Designing a minibinder against a DUF3052 protein

An arginine on an exposed strand marks this site on the target, a DUF3052 domain-containing protein from Planctomycetota. The binder, a 69-residue miniprotein, starts with its fourth strand paired to that strand and its helix alongside. Every structure and binding effect described here comes from computation, not experiment.

Target sequence: MAMESACHLKVGKERYEGKARMEADHIDFAGSTKYRFRIAELTAPRQEGPVVLFGFHGNTVSIDLHSEKTATHWIEHMLHPRTLADKLGIRDGQTIRIMNIDDPAFMNSLHNKSARVVHNGESRCDLVMLGVERASELRQIEDLCENLESDGAIWVVLPKSVRTVTKANVHAAAREAGLTPVEVVDFSETQAAHKIMRPAHARAKRATAKAR

Starting binder: SKTLLKKEKVEGYSFLAKRDENGNIYYFLESDDGSETIQWPSAPMTPEGLEAARRMIRRFRERDRRRRR

Folding the sequences together gives this model.
């Protein structure tokens, strides 16, 4: 949806015409001058029709987005930014297996979801979160599919800048397990998460068989 | 890092309230054998909260029964 809009910006007494762009953690404005409004540093975000208002570094800021619908979407984003769990598709009622991940921010993001975390391979899982540091650890993927739901996914979490395990390694291991890469998200400053799943036709076939 | 405040038994799980070092309180359901933890973001340890926890446990059990075929 429209995360970029022509706008009229007011910062204190200053006024500018330009474009505003909503990002995950900030709003960028570009015109005759540039601003970056970090969402974590805003105060009292609110809406007046098509206008988004907030405090920032001691100034009142208003952004007229020329659309009440757009302003509503932007305010909602500013009040409820996506957590890491949201980015990973973690939802209430899911069963999740977590392996070799010791990241406090990730673990804290789970507390907002009524998800079941399992510590062994006995329960069927909607999601597997697999941390790896070496390519040899990717051999586990094939075995992990045994208890993965037909529409389930494996998130392979690996360091961004090392030679011991690469994106190409993940893709090769996924293909050998009958899985395909579908998405990448930023897991932390140092790690990326790569989502792999069964192809769409395989998901439909297994789901139909289980429904019987 | 979390300190246990309260514990109640619910259908093969323990309903736990724990406090972190910042004073935030978190609720969990842990299975008796330690193999599972259910995150519980919304209900305190009241009679209503315990009944909601029981319903959630039953939903996971029913889902497990359907999916093991």
């Amino acid at each position: 949806m429209a995360m970029e809009s022509a706008c009229h910006l007011k910062v204190g007494k200053e006024r500018y015409e330009g474009k505003a762009r909503m990002e995950a953690d900030h709003i960028d404005f570009a015109g005759s001058t540039k601003y970056r409004f970090r969402i974590a540093e805003l105060t009292a975000p609110r809406q007046e029709g098509p206008v988004v208002l907030f405090g920032f570094h001691g100034n009142t800021v208003s952004i007229d987005l020329h659309s009440e619908k757009t302003a509503t979407h932007w305010i909602e984003h500013m009040l409820h930014p996506r957590t890491l769990a949201d980015k990973l598709g973690i939802r209430d009622g899911q069963t999740i297996r977590i392996m070799n991940i010791d990241d406090p921010a990730f673990m804290n993001s789970l507390h907002n979801k009524s998800a079941r975390v399992v510590h062994n391979g006995e329960s069927r899982c909607d999601l597997v979160m697999l941390g790896v540091e070496r390519a040899s650890e990717l051999r586990q993927i094939e075995d992990l599919c045994e208890n993965l739901e037909s529409d389930g996914a494996i998130w392979v979490v690996l360091p961004k800048s090392v030679r011991t395990v690469t994106k190409a390694n993940v893709h090769a291991a996924a293909r050998e397990a009958g899985l395909t890469p579908v998405e990448v998200v930023d897991f932390s400053e140092t790690q990326a998460a790569h989502k792999i799943m069964r192809p769409a036709h395989a998901r439909a076939k297994r789901a139909t068989a289980k429904a019987r | 890092s979390k300190t246990l405040l309260k514990k109640e038994k619910v259908e093969g799980y323990s309903f736990l309230a724990k406090r972190d070092e910042n004073g935030n309180i978190y609720y969990f359901l842990e299975s008796d054998d330690g193999s599972e933890t259910i995150q519980w973001p919304s209900a305190p340890m009241t009679p209503e909260g315990l009944e909601a926890a029981r319903r959630m446990i039953r939903r996971f059990r029913e889902r497990d029964r359907r999916r093991r075929r």

Replacements are always in the binder. Each candidate is made from, and compared with, the best design so far.

1. Q: What follows from Phe60Gln + Arg67Tyr? In the binder's helix, Phe60 packs against target Gly93 and Arg116, while Arg67 forms salt bridges with target Asp126 and Glu149.

A: The candidate ranks far lower and is dropped. The complex cannot be modelled with confidence. Losing the ring, the positive charge or both could be responsible.

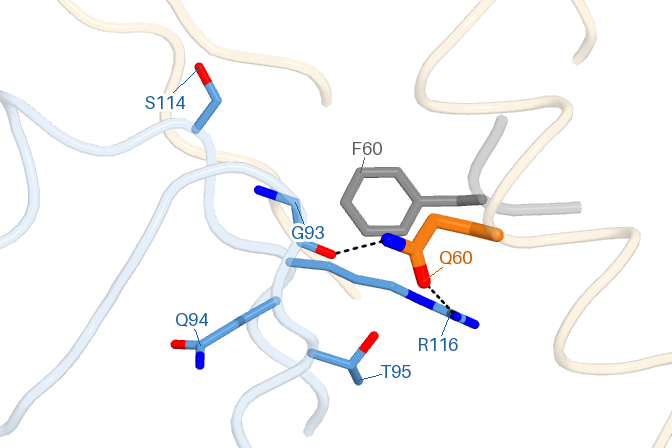
Phe60Gln beside target Gly93, Gln94, Thr95, Ser114 and Arg116, with the old side chain gray, the new one orange and target residues blue. Dashes in these pictures mark polar contacts in a single prediction; the discussion ignores those that don't recur across predictions.

2. Q: How does Arg69His fare? The binder's last residue only grazes target Lys210.

A: It is predicted to be harmless but no help, so Arg69 stays. Histidine makes the same glancing contact, suggesting that this position matters little.

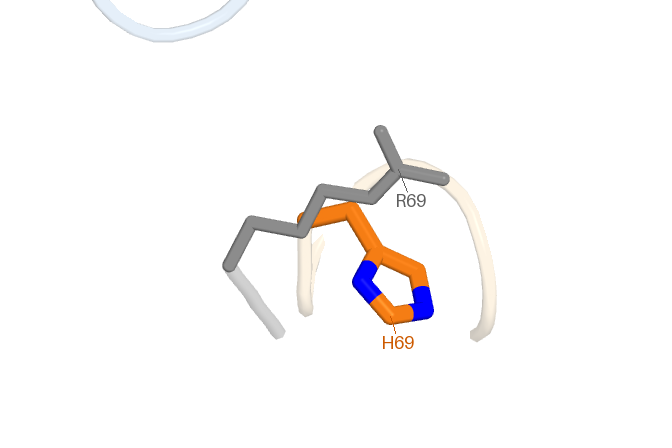
Arg69His, with no target residue near enough to draw.

3. Q: What about Ser35Ala + Asp64Ser? Ser35, in a loop, hydrogen-bonds backbone to backbone with target His119. Asp64, in the helix, forms a salt bridge with target Arg116.

A: The pair is predicted to diminish binding greatly and is discarded. No reliable pose emerges. Alanine can still offer backbone bonds, whereas serine cannot supply a negative charge, so position 64 is the likelier cause.

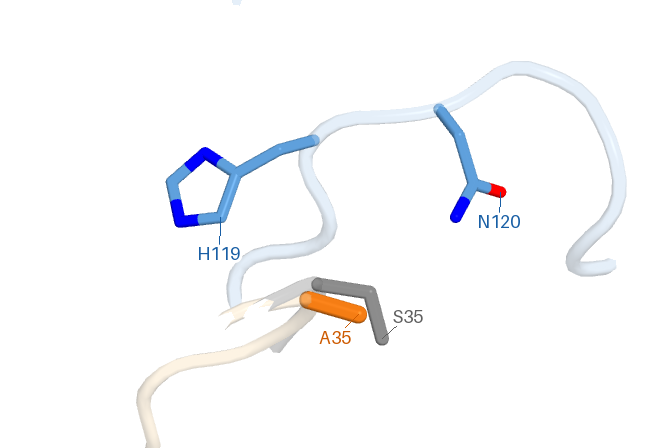
Ser35Ala near target His119 and Asn120.

4. Q: Where does Glu36Asp + Gln39Asn + Met56Leu land? On the pairing strand, Glu36 lies against target Arg116 and Val118 and forms a salt bridge with the arginine. Gln39 touches target Leu110 and hydrogen-bonds to His111 and the Ala115 backbone. Met56, in the helix, brushes target Ser114.

A: It ranks higher, and all three replacements carry forward. Asp36 preserves the glutamate's contacts, Asn39 gives up the bond to His111, and Leu56 settles against Ser114. Closer packing may explain the gain, but no single replacement can claim it.

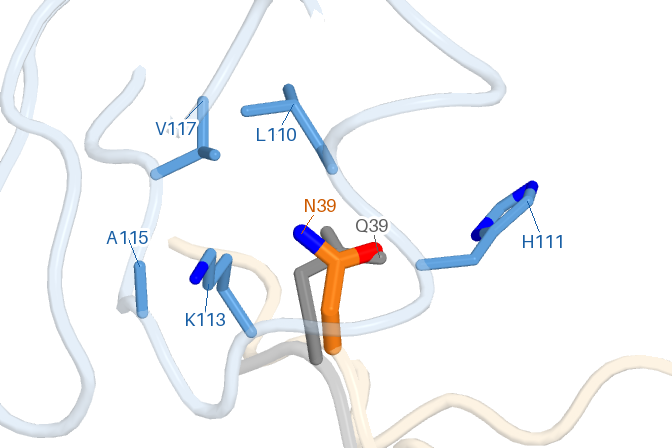
Gln39Asn among target Leu110, His111, Lys113, Ala115 and Val117.

5. Q: What does Phe60Tyr do? The existing ring rests on target Gly93, Ala115 and Arg116.

A: The ranking hardly moves, and Phe60 remains. Tyrosine still packs on Gly93 and Arg116 and hydrogen-bonds to the target backbone at Gly93, Gln94, Ser114 and Arg116. Meanwhile, binder Leu56 leaves target Ser114, and binder Arg63 loses its salt bridge to target Asp126. Gains and losses may cancel.

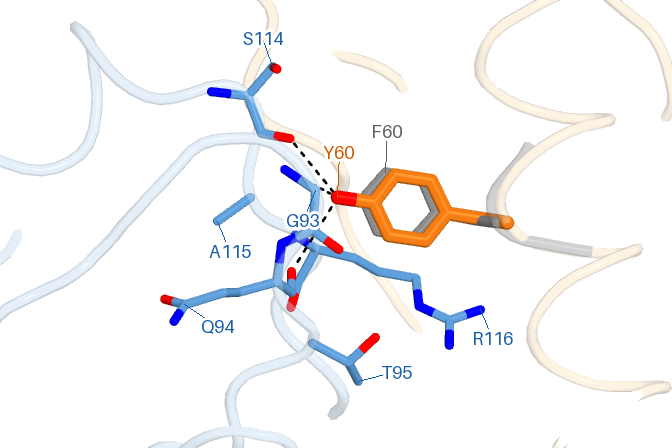
Phe60Tyr with target Gly93, Gln94, Thr95, Ser114, Ala115 and Arg116.

6. Q: How does Ser35Asn + Arg63Leu compare? Ser35 has its backbone bond to target His119. Arg63, in the helix, bonds to the target's Gly93 backbone and pairs with Asp126.

A: This candidate is superior by the score and becomes the best design so far. Asn35 keeps the backbone bond and adds a hydrogen bond to target Asn120. Leu63 only skims target Gly93 and Thr95, while binder Arg67 gains a bond to the backbone of target Arg124. The amide's extra reach may help, and the charge at 63 appears dispensable.

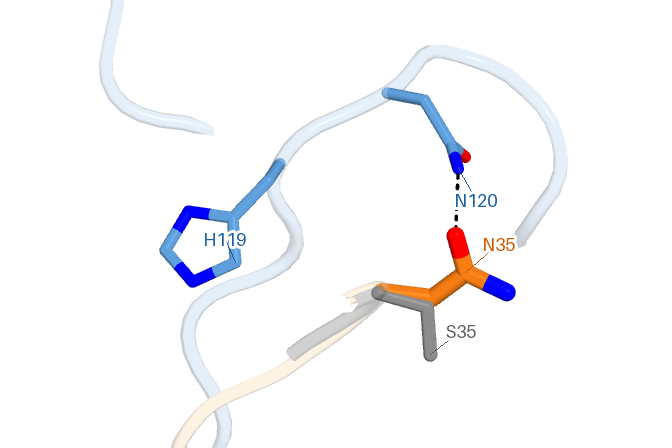
Ser35Asn next to target His119 and Asn120.

7. Q: What comes of Pro47Glu + Arg61Ala? Neither helix residue touches the target consistently.

A: The pair is predicted to be harmful and is set aside. The new residues make no lasting contact either, so the interface offers no explanation.

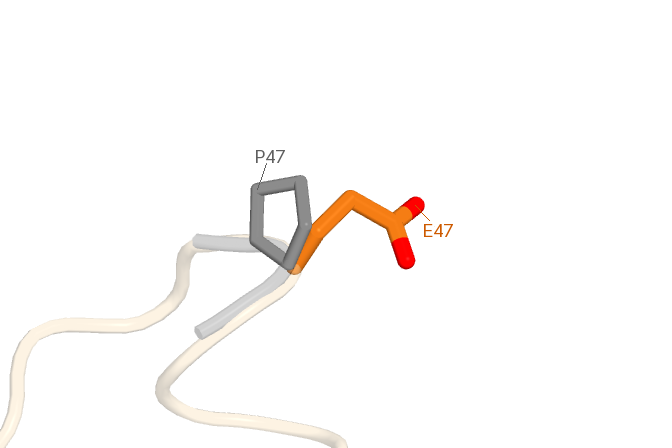
Pro47Glu, with no target residue within drawing range.

8. Q: What happens with Asp36Glu + Asn39Met? Asp36 contacts target Val118 and forms a salt bridge with Arg116. Asn39 now has only its backbone bond to target Ala115.

A: Together they are predicted to boost binding, and both are kept. Glu36 retains the salt bridge, and Met39 keeps the backbone bond while packing on target Leu110. Binder Asn35 adds bonds to the target backbone, though binder Pro41 leaves target Asn112 and Lys113. A flexible, nonpolar side chain plausibly suits the leucine, but its effect is not isolated.

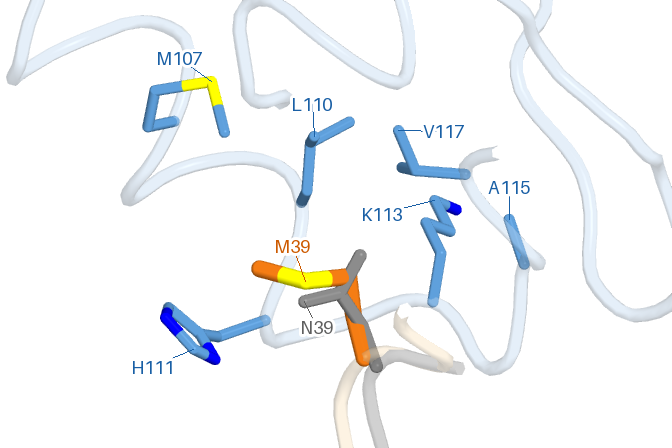
Asn39Met among target Met107, Leu110, His111, Lys113, Ala115 and Val117.

9. Q: What is the effect of Trp40Met? Just past the pairing strand, Trp40 leans on target His111.

A: The candidate ranks higher and takes over as the best design so far. Met40 has no persistent target contact, but binder Pro41 again packs on target Asn112 and Lys113. Removing the bulky ring may let this loop sit more comfortably.

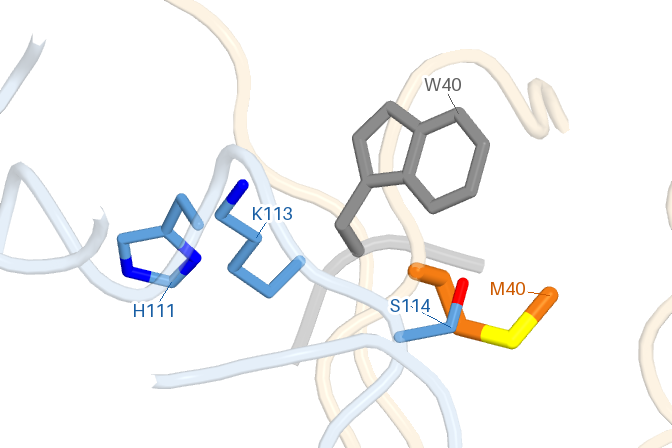
Trp40Met near target His111, Lys113 and Ser114.

10. Q: How does Met39Val + Phe60Leu perform? Met39 packs on target Leu110 and His111 and bonds to the Ala115 backbone. Phe60 covers target Gly93, Ala115 and Arg116.

A: It is far inferior by the score and goes no further. The binder shifts: Val39 keeps the packing but loses the backbone bond, Leu60 reaches only Arg116, and binder Tyr26 and Pro41 shed contacts. These smaller side chains may fill the site poorly, and either could be at fault.

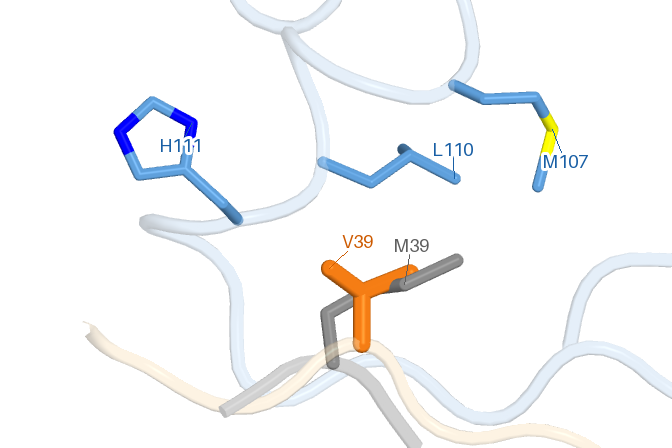
Met39Val with target Met107, Leu110 and His111, the old binder overlaid on the new pose.

11. Q: What results from Asn35Ser + Asp64Asn + Arg67Lys? Asn35 hydrogen-bonds to target His119, Asn120 and Ser123. Asp64 pairs with target Arg116, and Arg67 pairs with target Asp126 and Glu149 while resting on Arg124.

A: Predicted binding diminishes sharply, so none is kept. Ser35 retains only the backbone bond to His119, and Asn64 offers Arg116 a neutral hydrogen bond instead of a salt bridge. Lys67 keeps the charge pairing but leaves Arg124. The losses probably add up.

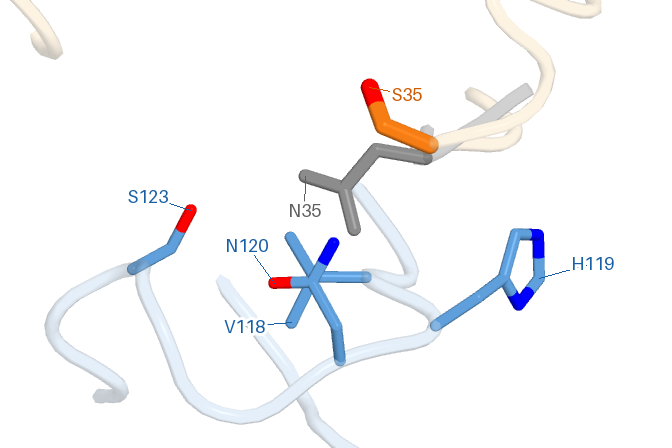
Asn35Ser beside target Val118, His119, Asn120 and Ser123.

12. Q: What does Phe60Arg bring? Phe60 still sits against target Gly93, Ala115 and Arg116.

A: This replacement alone ranks much lower and is not adopted. Arg60 packs on Gly93 and Arg116 and bonds to the target's Ser114 backbone, but it puts a positive charge beside Arg116. Binder Leu56 also loses its packing. Repulsion and the missing aromatic face are likely causes.

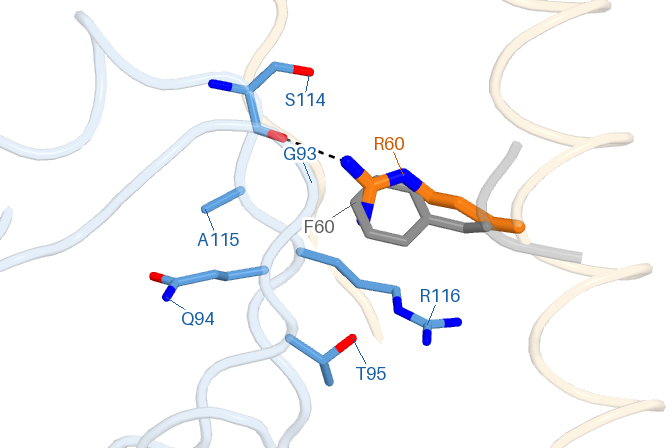
Phe60Arg with target Gly93, Gln94, Thr95, Ser114, Ala115 and Arg116.

13. Q: Where does Leu56Tyr + Asp64Ile + Arg67Asn stand? Leu56 touches target Ser114, while Asp64 and Arg67 make the helix's salt bridges to target Arg116, Asp126 and Glu149.

A: The combination is predicted to be very harmful and is dropped. None of the new residues holds a steady target contact. Without its charges the helix probably loses its anchorage, though the larger residue at 56 may contribute.

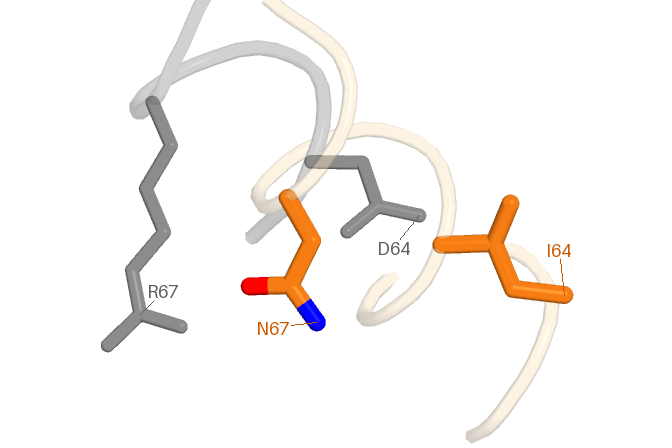
Arg67Asn and Asp64Ile, with the old binder overlaid on the new pose and no target residue close enough to show.

14. Q: How about Gly34Ala + Leu63Phe? Gly34, in a loop, brushes target His119, and Leu63 lightly touches target Gly93, Thr95 and Arg116.

A: The candidate ranks lower, so Gly34 and Leu63 stay. Ala34 remains marginal, and Phe63 packs on Gly93. These contacts do not account for the decline.

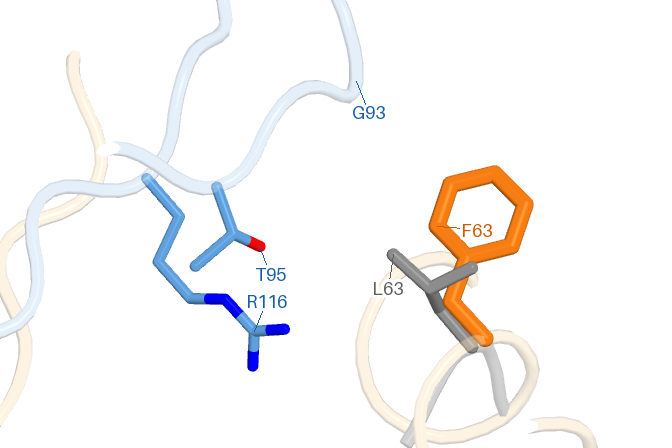
Leu63Phe near target Gly93, Thr95 and Arg116.

15. Q: What follows from Lys2His + Ile38Leu + Arg67Lys? Lys2 grazes target Asn108 and His111. Ile38, on the pairing strand, packs on target Arg116, and Arg67 engages target Arg124, Asp126 and Glu149.

A: It is inferior by the score and is not kept. His2 has no steady contact, Leu38 still meets Arg116, and Lys67 pairs only with Glu149. Arginine's broad charged group may span the acids better, although lysine manages this in candidate 11 and is never tested alone.

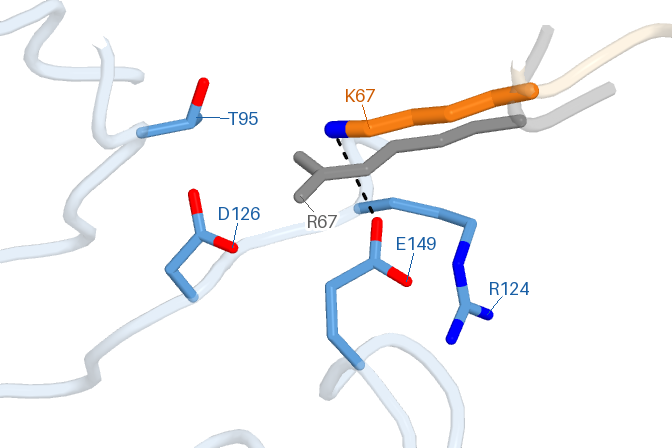
Arg67Lys with target Thr95, Arg124, Asp126 and Glu149.

The best design overall is candidate 9, which ranks far higher than the start and has a confidently predicted interface. It carries Ser35Asn + Gln39Met + Trp40Met + Met56Leu + Arg63Leu, with position 36 back to glutamate.

Final binder: SKTLLKKEKVEGYSFLAKRDENGNIYYFLESDDGNETIMMPSAPMTPEGLEAARRLIRRFRELDRRRRR

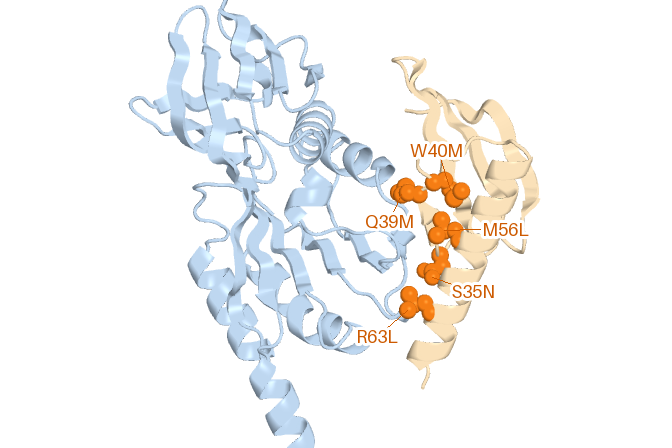
The final complex, with the target pale blue, the binder pale orange and side chains that differ from the start as orange spheres.

The predictions favor a binder that pairs its backbone with target Ala115, Val117 and His119 and surrounds target Arg116. That means an acid at binder position 36, aspartate at 64, isoleucine at 38 and an aromatic ring at 60, where phenylalanine and tyrosine fare alike. They also favor Arg67 facing target Asp126 and Glu149, Asn35 reaching target Asn120 and Ser123, Met39 against target Leu110 and His111, and Leu56 against target Ser114, though these preferences come from combined replacements. At 40, methionine is preferred to tryptophan.

The predictions argue most directly against arginine at 60. Every candidate that removes the ring there, or the charge at 64 or 67, ranks far lower.